User: The target is PTS sugar transporter subunit IIA from a Gammaproteobacteria bacterium: MAHNEFLHVVIRFETIFTPVTVRFVHNCQSRKSALQHSAQIIHQERKSIDSRKLLEKLTEREELACTVIDDTRVALPHCRLEECSTPIGALLRFKPDVPFGNAGAVTLAFTLVVPVETDDDHLQILKTIAMVCSDPSQLGELLEARSPTSLRDTFLSFARQIE

The starting design is a 79-residue minibinder: SDFAEALAELRRIARELKREARRNGLRGSREFRRLRVKLILAPELAISEDDGFVSRRDFDRFMRDLNREFRRFKRAARR

In silico complex, binder last:
Amino acid sequence: MAHNEFLHVVIRFETIFTPVTVRFVHNCQSRKSALQHSAQIIHQERKSIDSRKLLEKLTEREELACTVIDDTRVALPHCRLEECSTPIGALLRFKPDVPFGNAGAVTLAFTLVVPVETDDDHLQILKTIAMVCSDPSQLGELLEARSPTSLRDTFLSFARQIE
Amino acid sequence: SDFAEALAELRRIARELKREARRNGLRGSREFRRLRVKLILAPELAISEDDGFVSRRDFDRFMRDLNREFRRFKRAARR
């Protein structure tokens, strides 16, 4: 939990959502498949993270408390993983939207994996994503992105502004 | 108290915030946005407290601050 000191941790989102881990996914039909895509793409970028183990942990976390941000069509699937040494994620855009159970359909999933011992980075990363997605103008621009590169660049630009 | 009770309380606050903001046309306000972000983070803090990564004291303080801010939001909305 952050306190009132003036020192801030700078999150390098470009190392979390890389050109490899930002993708458009077509015809994904379920939450499980969406989480599986995220796990596979994260494994592709970071081989030390096993995709089956990651899918299991993402599913377990989602079952505790749904990560869909109300009224945004965005989900923030995330988990801690022992094999994760530094934060890494995947940003997926779905066409059509993917059902996330009773929480509704999702266009964007920000999947995040963090080390077990990383509380401050975990919360700061999620806070920044939540702030972008809770701003209707910034969310609108993310939802209108036409390519994975544009989606990534747009998010990175907004994340830097929140600083 | 326990983890399930914390999540239930958070769901109750989230539903009430949504209803109050809709009734009063405040879904675009800075206060609504701040509360929404806190409600997105609160389950993570509850889980982290349950796992031992966040102290009970820090979680309780977060919940008190959230409830205080929500009560203030409701008072302002009635004007």

Where do they meet?

Advisor: Mostly along the binder's second helix. Its Val37, Ile40 and Leu41 cover a hydrophobic patch formed by target Ile69, Leu126, Ala130 and Met131. Around that patch, binder Lys18 pairs with target Asp70 and Asp71, binder Arg33 with target Asp135, and binder Glu44 with target Arg61. All structures and outcomes here are computed, not measured.

User: What's the verdict on Leu41Ile in the binder?

Advisor: Neutral: predicted binding is about unchanged, so the start remains the incumbent. Leucine rests against target Leu126 and Lys127. Isoleucine keeps only Lys127, while binder Glu44 picks up target Leu123. A similar hydrophobic side chain seems acceptable here.

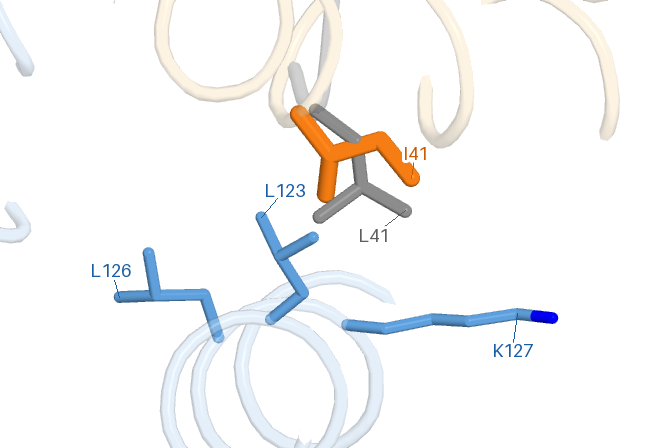
Leu41Ile, with the old side chain gray, the new one orange, and target Leu123, Leu126 and Lys127 blue. Here and below, any dashes link polar atoms that lie close in one sampled model; only those that persist from model to model count as bonds in the text.

User: Suppose Leu10Ile and Ser48Glu are introduced. What happens to binding?

Advisor: It is predicted to improve, and both substitutions enter the incumbent. Binder Ser48 only grazes target Arg80, whereas the longer, negative glutamate forms a salt bridge with it and a hydrogen bond to target His122. Binder Leu45 loosens against target Leu123, and position 10 has no lasting contact either way. The new charge pair is a plausible cause, but this round doesn't isolate it.

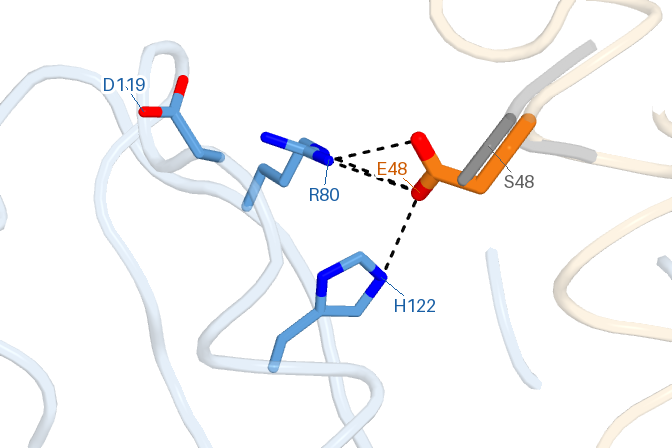
Ser48Glu beside target Arg80, Asp119 and His122.

User: What outcome would you anticipate from Leu41Arg?

Advisor: A steep predicted decline, so the incumbent stays. The variant has no reliable modelled placement, leaving its contacts unknown. Leucine lies against target Leu126 and Lys127, and arginine probably brings an unwelcome charge into that largely nonpolar spot, beside a positive lysine.

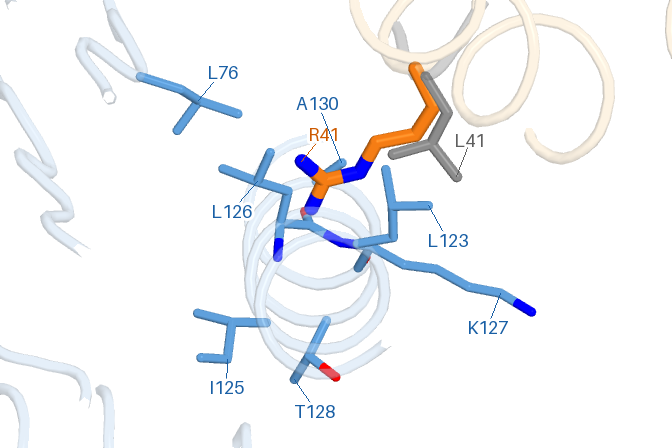
Leu41Arg laid onto the earlier design's pose, near target Leu123, Leu126, Lys127 and Ala130.

User: Consider Phe3Tyr. Does it raise, lower or preserve binding?

Advisor: It preserves predicted binding and isn't adopted. Either ring, on the first helix, merely brushes target Leu64, so the added hydroxyl apparently has little to do.

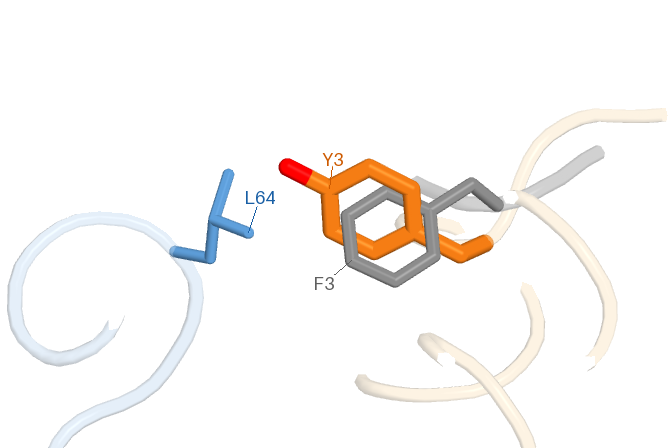
Phe3Tyr beside target Leu64.

User: Tell me whether Leu7Ile, Leu41Glu and Leu45Val leave binding better or worse than the incumbent's.

Advisor: Far worse, by prediction, so none is kept. Binder position 7 loses its packing against target Ala65, position 41 trades target Leu126 and Lys127 for Leu123, and position 45 loses its faint contact. Binder Arg33's salt bridge also goes. Charge at 41 is again a suspect, though the three substitutions can't be separated.

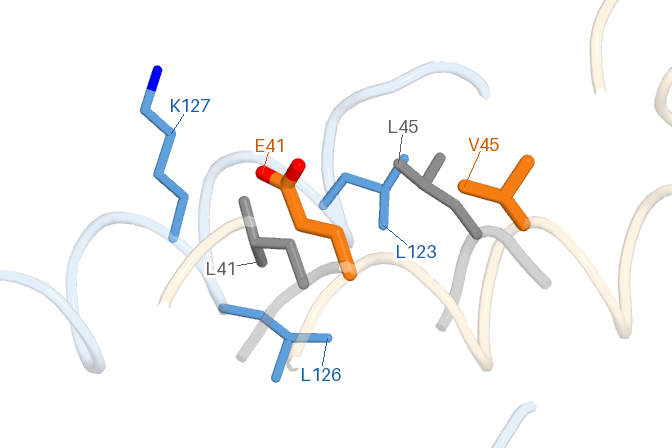
Leu41Glu and Leu45Val with target Leu123, Leu126 and Lys127.

User: Suppose someone swaps in Ile40Val. Is that an upgrade?

Advisor: Yes, a predicted upgrade, and it joins the incumbent. Both side chains sit against target Ile69 and Ala130. Binder Arg36 now reaches Ile69 too, while binder Lys18 loses its salt bridge to target Asp70. Valine is one carbon smaller and may let the helix settle more comfortably.

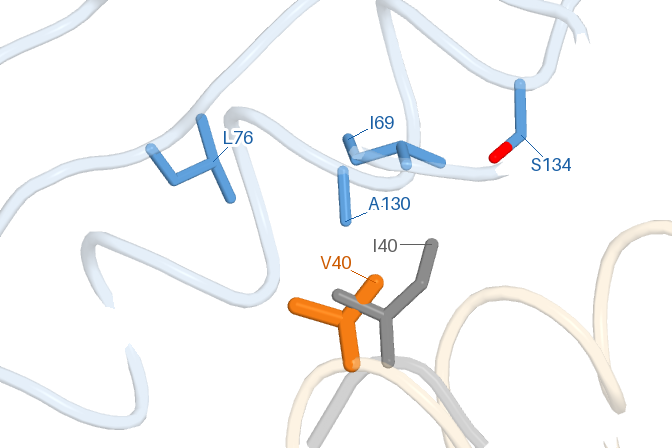
Ile40Val among target Ile69, Leu76, Ala130 and Ser134.

User: What's the verdict on Leu7Asp, Arg36Gln and Val54Ile?

Advisor: Unfavourable, with much weaker predicted binding, so the incumbent holds. The contacts don't explain it. Binder Gln36 retains arginine's contact with target Ile69 and its hydrogen bond to the Asp70 backbone, adding another to Ser134. Binder position 7 stays marginal, and loop position 54 stays out of contact. Losing positive charge near target aspartates could matter, as could disturbing the first helix with Asp7.

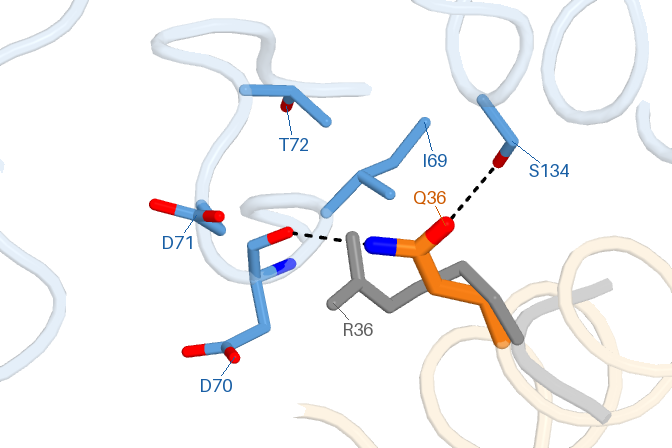
Arg36Gln with target Ile69, Asp70, Asp71 and Ser134.

User: Suppose Arg33Lys, Leu45Met and Arg61Phe go into the binder. What happens?

Advisor: Little change in binding is expected, and they aren't carried forward. Lysine, also positive, maintains arginine's salt bridge to target Asp135. Methionine skims target Leu123 just as leucine does, and binder position 61, on the third helix, has no stable contact either way.

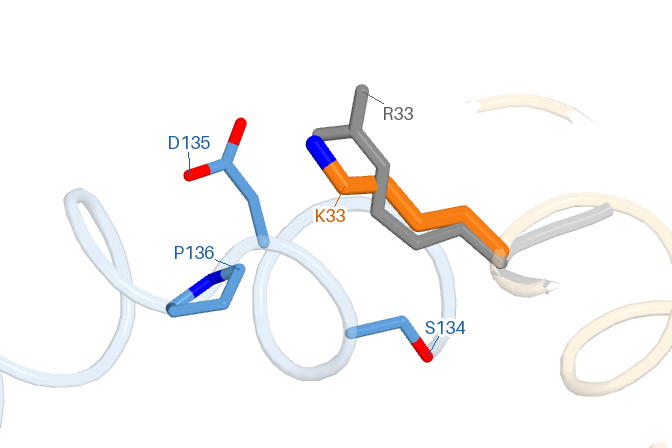
Arg33Lys beside target Ser134, Asp135 and Pro136.

User: What would you anticipate from Asp2Pro with Asp51Leu?

Advisor: A large decline in computed binding, so both are dropped. Neither position holds a target contact before or after, and binder Lys18 even regains its bridge to target Asp70, so the contacts offer no explanation. An effect on the binder's own fold or charge is possible.

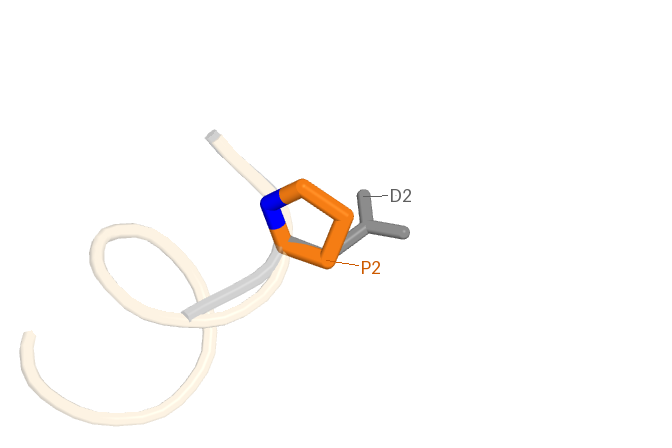
Asp2Pro, with no target residue close enough to draw.

User: Consider binder Arg36Tyr, Leu45Phe and Arg61Pro. Do they raise, lower or preserve binding?

Advisor: They lower it sharply in the prediction, and the incumbent stands. Binder Tyr36 keeps the contacts with target Ile69 and the Asp70 backbone, but binder Phe45 loses the light touch on target Leu123, and binder Glu48 loses its hydrogen bond to target His122. Proline, which just grazes target Met1, may disrupt the third helix because it lacks a backbone amide hydrogen. No single cause is isolated.

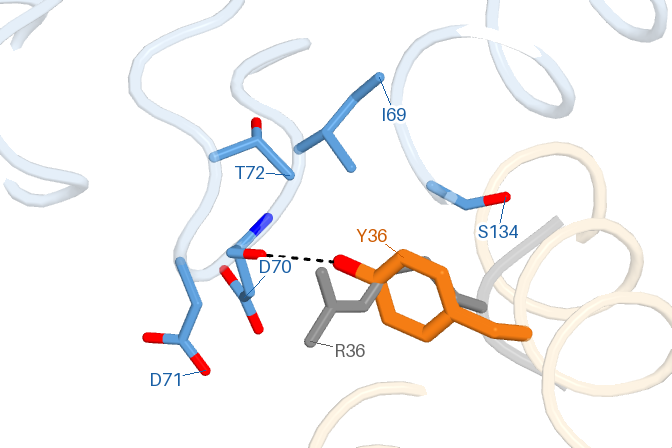
Arg36Tyr with target Ile69, Asp70, Asp71 and Ser134.

User: Do Asp51Leu and Glu69Asp leave binding better or worse?

Advisor: Much worse as modelled, so neither stays. These positions don't engage the target before or after, yet binder Arg33 loses its bridge to target Asp135 and binder Glu48 its bond to target His122. Both rounds containing Asp51Leu fare badly, which casts suspicion on it without proving the case.

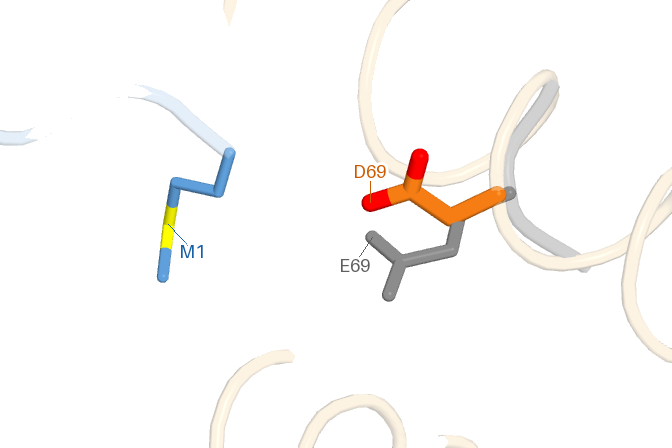
Glu69Asp with target Met1.

User: Would swapping in Arg34Asp be an upgrade?

Advisor: No, more of a wash in predicted binding, and the incumbent is unchanged. Although on the second helix, neither side chain has a steady target partner, which may be why reversing the charge is tolerated.

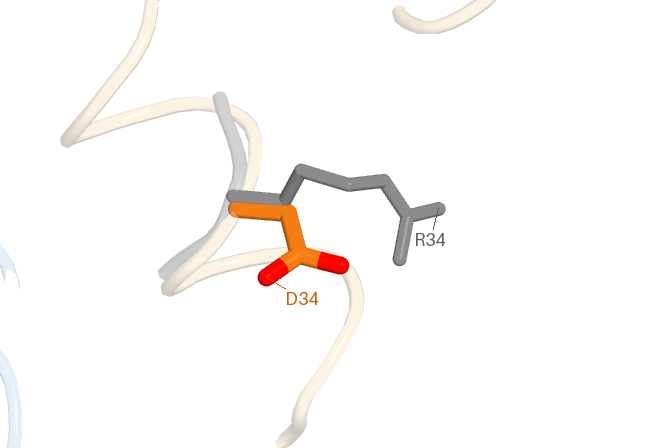
Arg34Asp, with no target residue near enough to show.

User: What's the verdict on Ala21Gly, Arg34Asp and Phe53Arg?

Advisor: Favourable: predicted binding improves, and all three enter the incumbent. In the binder's loop, Phe53 has no steady contact by this stage, whereas Arg53 lies against target Arg80. Arginines can stack, but their like charges repel, and binder Glu48 loses its hydrogen bond to target His122, so the contacts don't readily explain the gain. Positions 21 and 34 remain out of contact. Arg34Asp alone is neutral, which suggests the other substitutions or the combination.

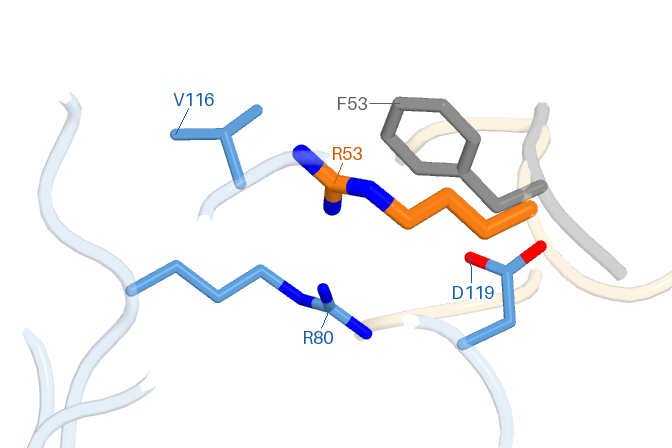
Phe53Arg with target Arg80, Val116 and Asp119.

User: Suppose Pro43Glu is introduced. What happens to binding?

Advisor: Hardly any change is predicted, so proline stays. On the second helix it lightly touches target Arg61 and Ala65. Glutamate sits more firmly against Ala65 but forms no salt bridge with that arginine.

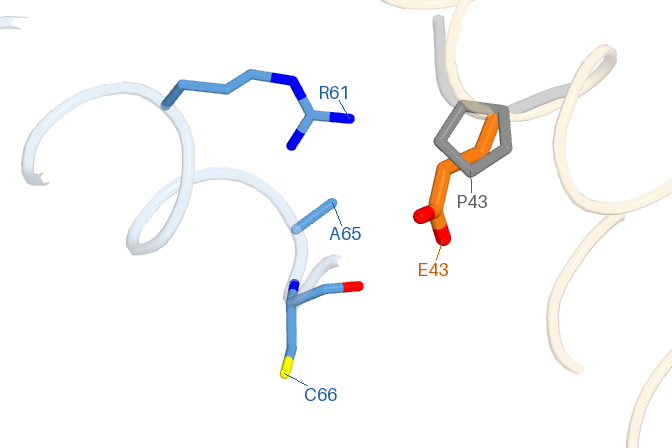
Pro43Glu beside target Arg61, Ala65 and Cys66.

User: What outcome would you anticipate from Arg23Glu, Ile47Val and Asp50His?

Advisor: Essentially no change in predicted binding, and the incumbent remains. Binder Ile47 nestles against target Arg61 and Leu64, which the shorter valine scarcely reaches, while binder Arg33 adds packing against target Asp135. Positions 23 and 50 have no stable contacts either way. Close packing at 47 seems dispensable in this combination.

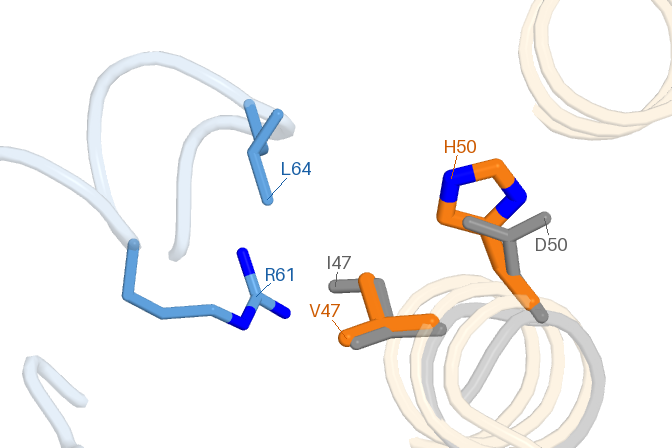
Ile47Val and Asp50His with target Arg61 and Leu64.

User: Which design comes out best overall?

Advisor: The one carrying Leu10Ile, Ala21Gly, Arg34Asp, Ile40Val, Ser48Glu and Phe53Arg. It is predicted to bind far better than the start, with a confidently modelled interface: SDFAEALAEIRRIARELKREGRRNGLRGSREFRDLRVKLVLAPELAIEEDDGRVSRRDFDRFMRDLNREFRRFKRAARR

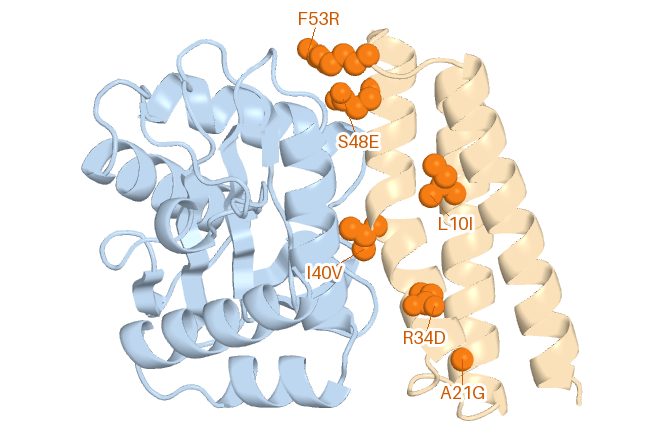
The whole final complex, with the target pale blue, the binder pale orange and side chains that differ from the start as orange spheres.

User: What does this target want from a binder?

Advisor: The predictions favour a helix with a compact hydrophobic centre: binder Val37 against target Ala130 and Met131, Val40 against target Ile69 and Ala130, and Leu41 against target Leu126 and Lys127. Valine beats isoleucine at 40, while leucine and isoleucine both serve at 41.

Around that centre they favour complementary charges. Binder Glu44 and Glu48 pair with target Arg61 and Arg80 respectively. Binder Lys18 and Arg36 meet target Asp71, and arginine or lysine at 33 meets target Asp135. Binder Ile47 and Arg53 add packing, though neither has an isolated benefit.

The predictions argue against arginine at binder position 41. Less certainly, since the evidence comes from combined substitutions, they disfavour glutamate there, proline within the third helix, and replacing binder Leu7, Arg36 or Asp51. Even positions that don't touch the target aren't automatically free to change.